# An antibody Fv against the helical surface of FlgN

A binder for this site on FlgN, a flagellar biosynthesis protein from Enterobacterales, faced a mixed chemical surface. Its helices carried hydrophobic side chains among glutamines and charged residues of both signs, so covering the former risked stripping water from the latter. All structures and outcomes here were computed, and none rested on a binding measurement.

Target sequence: MSSAAERVKILLRDLKQDTQHYDSLRVLLLAQRDAMIECNGEKTEEIGRELLDIYQQLHSSAQRRSATLSAFKLATDATGIQSLLPRLPPPVREQADSWWRSLELRASECQQLNERNGMLLNNQVEMLDSLINNRPEDYLYQR

Starting Fv: VH: QITLKESGPTLVKPTQTLTLTCTFSGFEDSRTVGVRSWIRQPPGKALEWLALIWVKYNHYNNPSLKSRLTVTKDTSKNQVVLTMTNMDPVDTATYYCAREAIFDYRWYWGQGTLVTVSS VL: DIQMTQSPSSLSTSVGDRVTITCRASQGIFFFHAWYQQKPGKAPKLLIYEADDMQSGVASRFSGSGSGTDFTFTISSLQPEDVATYFCQQEFDDPITFGQGTKLEIK

Numbering ran sequentially along each chain rather than by an antibody convention. Each trial changed the best design so far, called the reference, and was compared with it.

## CDR-L1 and CDR-H1

Trial 1 made light-chain F31D, replacing a ring that lay against target K9 and L12. Predicted binding was greatly reduced, and the variant could not be placed reliably on the target. Aspartate might have paired with the lysine, but it was probably a poor substitute for a ring covering leucine and the lysine's hydrocarbon stem.

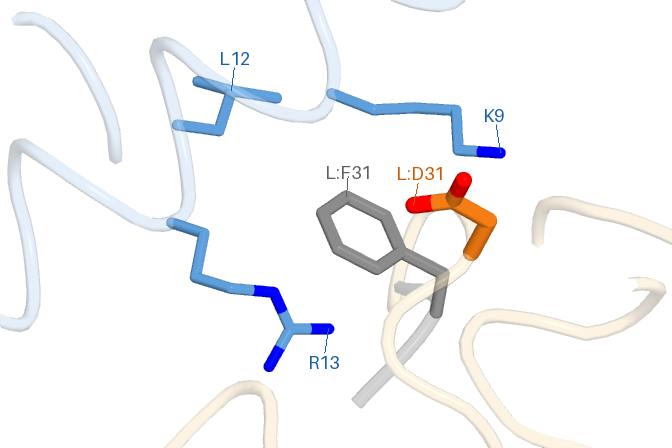
Light-chain F31D beside target K9, L12 and R13, with the old side chain gray, the new one orange and target residues blue. Only one of the repeated predictions is pictured each time, with dashes for its possible hydrogen bonds; some don't hold up in repeat predictions, and the text doesn't count them.

Trial 2 combined heavy-chain T32S with light-chain F30D. The threonine had touched target E50 and D53, hydrogen bonding to the latter, while the phenylalanine had covered target P91, V92 and Q95. The variant was predicted to bind far more weakly, and no dependable binding arrangement emerged. Putting a charge against proline and valine seemed the likelier cause, although the changes were not separated.

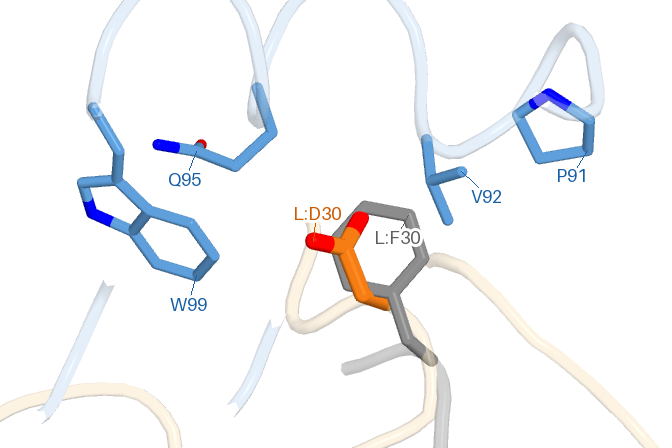
Light-chain F30D with target P91, V92, Q95 and W99.

## CDR-H2 and accompanying loops

Trial 3 paired heavy-chain N58L with light-chain D52N. The original asparagine had rested on target V27, and the aspartate had formed a salt bridge with target K9. Predicted binding improved, and both changes entered the reference. Heavy-chain L58 contacted target D23 as well as V27, whereas light-chain N52 only grazed target K9. Leucine plausibly suited the valine better, and the lost salt bridge may have been worth little, but neither change could be credited alone.

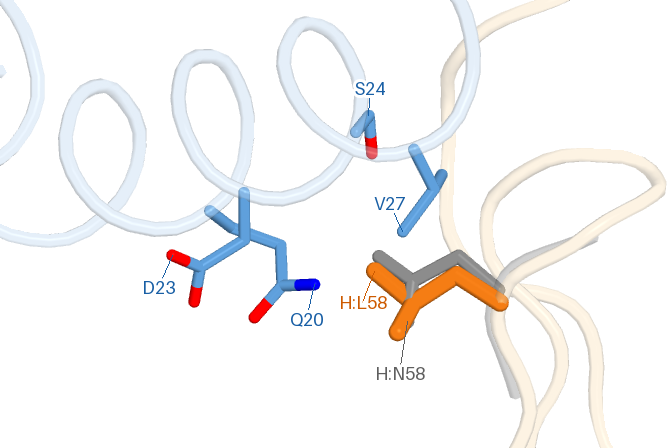
Heavy-chain N58L with target Q20, D23, S24 and V27.

In trial 4, heavy-chain T32S accompanied heavy-chain W54S. The threonine had contacted target E50 and D53, and the tryptophan had leaned on target Q20. A large reduction in predicted binding followed. Heavy-chain S32 kept the hydrogen bond to target D53 and the contact with E50, but heavy-chain S54 merely brushed target S24. Losing the broad indole surface probably mattered more than losing threonine's methyl group.

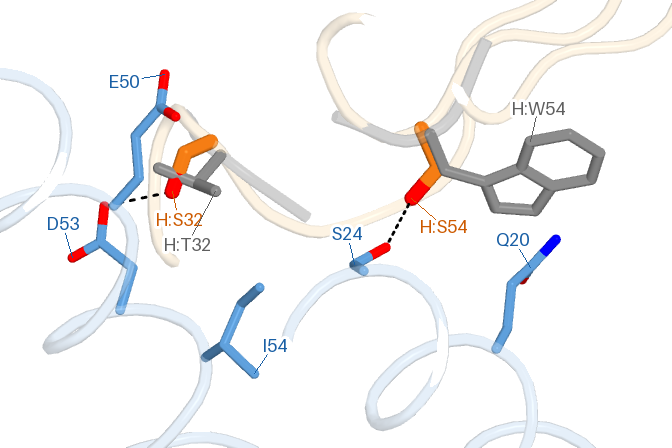
Heavy-chain T32S and W54S with target Q20, S24, E50, D53 and I54.

Trial 5 introduced heavy-chain V55S and Y105N. The valine had sat against target S24 and L28; the CDR-H3 tyrosine had lain along target R13 and Q17 and hydrogen bonded to D14. This design was predicted to bind much more weakly. The new serine hydrogen bonded to target E50, while the asparagine found no lasting partner. Neighbors gained some contacts, but heavy-chain W54 left target Q20, and heavy-chain Y57 left target V27 and A31. The new interactions apparently could not repay the lost packing.

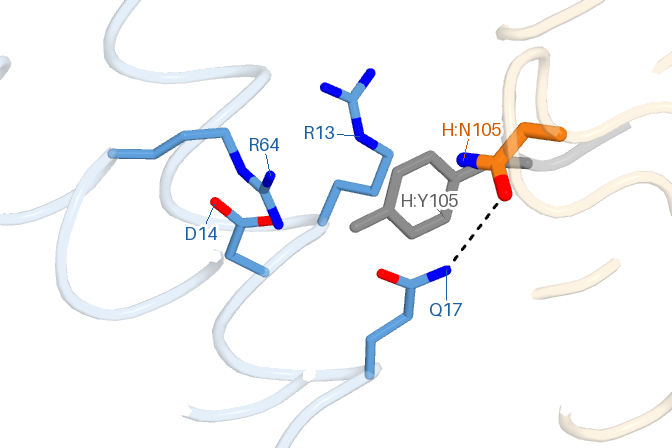
Heavy-chain Y105N with target R13, D14, Q17 and R64.

Trial 6 made heavy-chain Y57L and Y105E. The first tyrosine had spanned target V27, L28, A31, K43 and I47, and the second had engaged target R13, D14 and Q17. Predicted binding fell sharply, and the modelled complex was too uncertain to assign contacts. Leucine may have been too small for the broad patch, and glutamate may have been repelled by target D14, but their shares remained unknown.

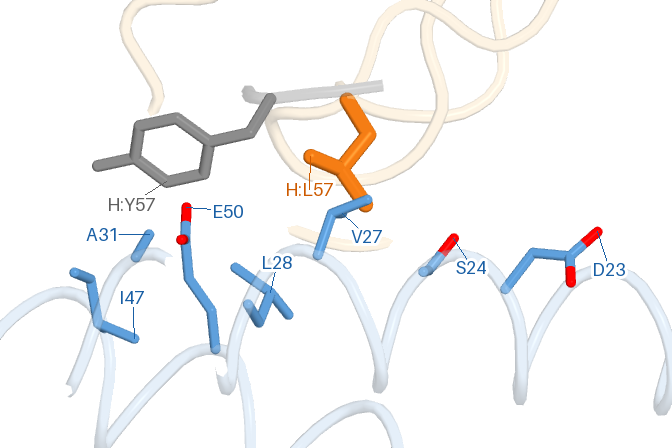
Heavy-chain Y57L, laid onto the earlier design's pose, with target residues including V27, L28, A31 and I47.

## The light chain around target W99

Trial 7 tested light-chain F32I alone, at a CDR-L1 ring nestled among target L12, R13, K16 and W99. The variant was predicted to bind more weakly. Isoleucine retained only the contact with target R13, suggesting that hydrophobicity was insufficient without the ring's reach and flat shape.

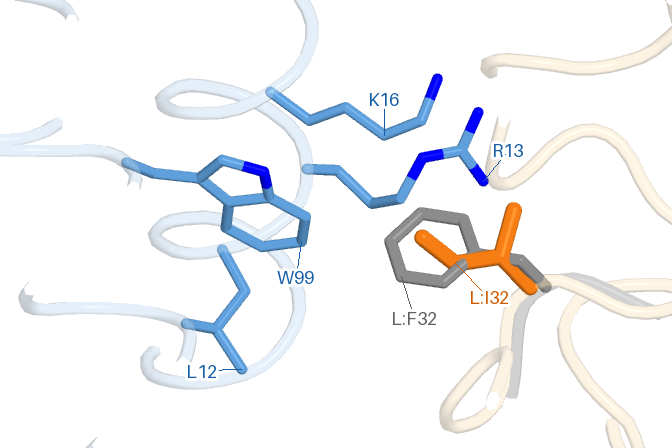
Light-chain F32I with target L12, R13, K16 and W99.

Trial 8 joined heavy-chain S30E in CDR-H1 to light-chain F92A in CDR-L3. The serine had touched target D53, and the phenylalanine had rested on target Q95 and W99. Predicted binding was reduced. The glutamate held no steady contact, and the alanine scarcely reached target K16. Elsewhere, light-chain F30 exchanged target P91 for L12, and heavy-chain E100 gained a salt bridge to target K16. Lost aromatic packing, repulsion from target D53, or both could have explained the result.

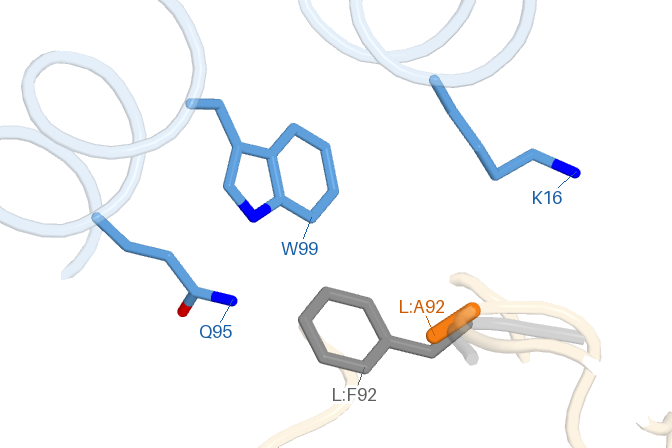
Light-chain F92A with target K16, Q95 and W99.

## CDR-H3 and CDR-L3

Trial 9 made heavy-chain F103T, at a CDR-H3 position with no persistent target contact. The design was predicted to bind more tightly and became the reference. Threonine made no steady contact either, although neighboring heavy-chain I102 now met target Q17, and light-chain E50 came near the similarly charged target E6. An indirect effect on loop shape was plausible, but the contacts did not clearly explain the gain.

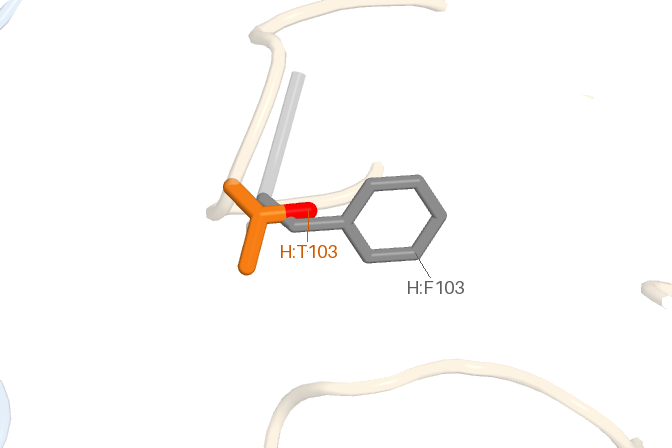
Heavy-chain F103T, with no target residue near enough to be drawn.

Trial 10 combined heavy-chain E100Y and light-chain E91D. The heavy-chain glutamate had only skimmed target Q17; the light-chain one had made a salt bridge to target R13 and a backbone hydrogen bond with K16. Predicted binding improved, so both changes were carried forward. The tyrosine still only skimmed target Q17, and the aspartate kept the backbone bond without the salt bridge. Light-chain E50 settled against target K9 and away from E6, while heavy-chain Y105 lost target D14 and Q17. Relief of charge repulsion may have helped, but these mixed shifts left the cause unresolved.

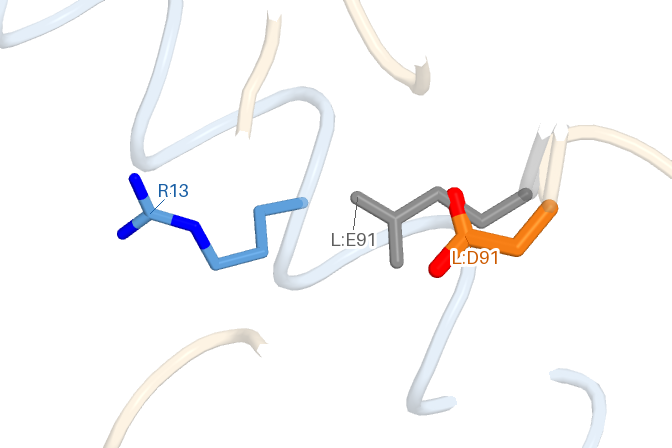
Light-chain E91D with target R13.

## CDR-H1, CDR-H2 and CDR-L1

Trial 11 introduced heavy-chain S30T and W54N. The serine had touched and hydrogen bonded to target D53, and the tryptophan had covered target Q20. The pair reduced predicted binding. Threonine preserved the serine's interactions, while asparagine traded the packing for a hydrogen bond to target S24. Light-chain E50 also lost its salt bridge to target K9, though hydrogen bonds formed there. As in trial 4, a small polar group seemed unable to replace the indole.

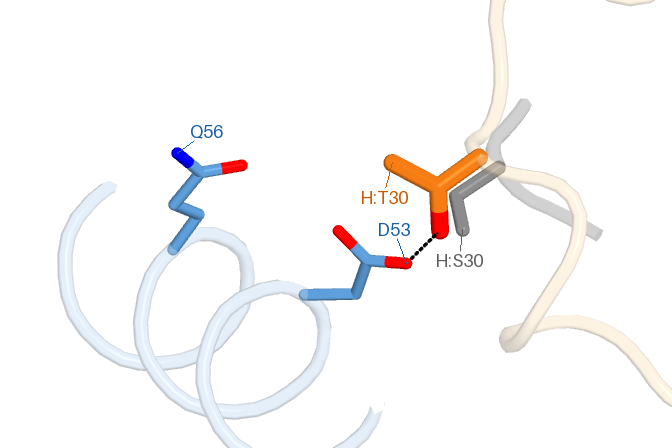
Heavy-chain S30T with target D53 and Q56.

Trial 12 paired heavy-chain V55L with light-chain F31I, replacing residues that had contacted target S24 and L28, and target K9 and L12, respectively. The variant was predicted to bind far more weakly. Leucine added target V27, but isoleucine lost target L12. Among other shifts, heavy-chain Y57 lost target A31 and heavy-chain T32 lost target I54. Removal of the light-chain ring was a plausible cause, consistent with trial 1, though the longer leucine might also have displaced its neighbors.

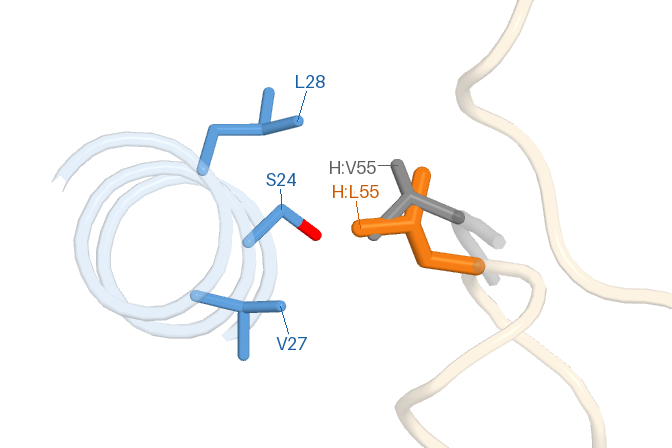
Heavy-chain V55L with target S24, V27 and L28.

Trial 13 made heavy-chain W54T and light-chain F32V. The tryptophan had lain against target Q20, and the phenylalanine against target R13, K16 and W99. Predicted binding was greatly reduced. Threonine hydrogen bonded to target S24, valine made no sustained contact, and light-chain F30 slipped off target P91. Both replacements were probably too short to fill the space left by the rings, in keeping with earlier variants at these positions.

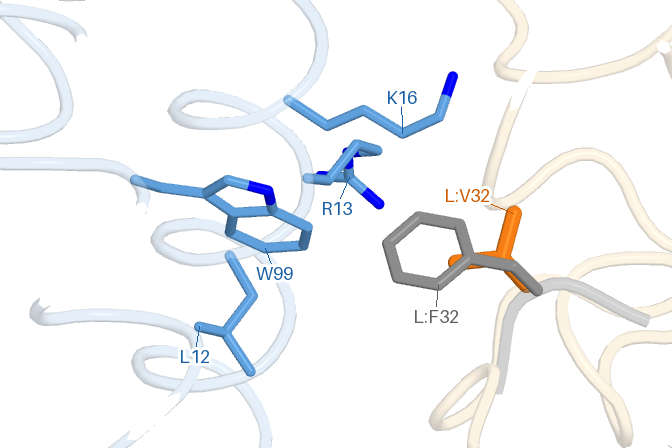
Light-chain F32V with target L12, R13, K16 and W99.

Trial 14 tested heavy-chain S30T by itself, at the serine that had touched and hydrogen bonded to target D53. Predicted binding was essentially unchanged, and the reference was kept. Threonine stayed against target D53 without the hydrogen bond, and heavy-chain I102 gained contact with target Q57. That bond therefore seemed dispensable, and heavy-chain W54N became the likelier source of the loss in trial 11.

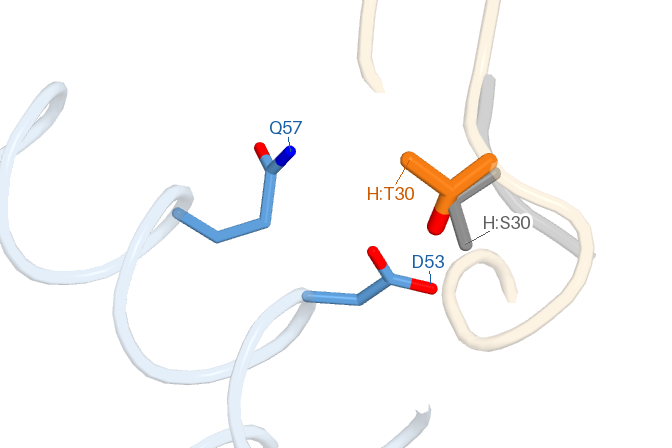
Heavy-chain S30T with target D53 and Q57.

## The whole interface

The best design was the reference established in trial 10, carrying heavy-chain N58L, E100Y and F103T with light-chain D52N and E91D. It was predicted to bind far more tightly than the starting Fv, and its interface was modelled with confidence.

Final Fv: VH: QITLKESGPTLVKPTQTLTLTCTFSGFEDSRTVGVRSWIRQPPGKALEWLALIWVKYLHYNNPSLKSRLTVTKDTSKNQVVLTMTNMDPVDTATYYCARYAITDYRWYWGQGTLVTVSS VL: DIQMTQSPSSLSTSVGDRVTITCRASQGIFFFHAWYQQKPGKAPKLLIYEANDMQSGVASRFSGSGSGTDFTFTISSLQPEDVATYFCQQDFDDPITFGQGTKLEIK

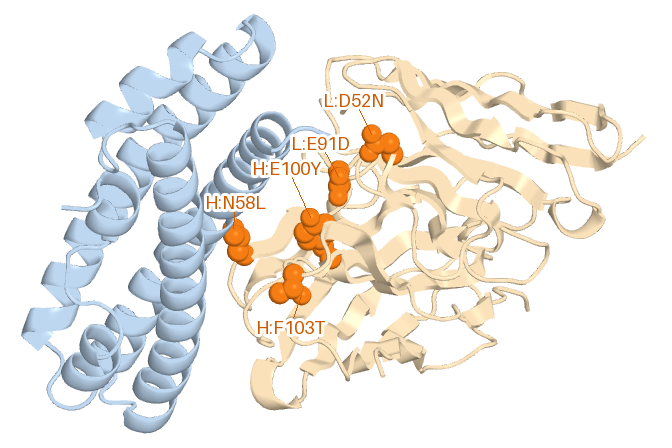
The final complex, with the target pale blue, the binder pale orange and side chains that differ from the start as orange spheres.

The predictions favored broad aromatic side chains laid across the helices. The clearest cases, each tested alone, were light-chain F31 on target K9 and L12, and light-chain F32 among target R13, K16 and W99. Paired changes gave less direct support to light-chain F30 and F92 over the target stretch from P91 to W99, heavy-chain W54 on target Q20, heavy-chain Y57 on target V27, L28, A31 and I47, and heavy-chain Y105 on target R13.

Around these rings, the favored design placed aliphatic heavy-chain V55 and L58 by target L28 and V27. Hydroxyl-bearing heavy-chain S30, T32 and framework T75 met target D53 and E50, while acidic light-chain E50 and D53, neither of them varied, faced the basic patch at target K9 and R13.

The room for improved predicted binding lay outside the contacting rings, including a CDR-H3 position with no steady target contact, and some salt bridges appeared expendable. The predictions disfavored every design that replaced a ring packed against the target with a smaller aliphatic, polar or acidic side chain, even when a new hydrogen bond formed.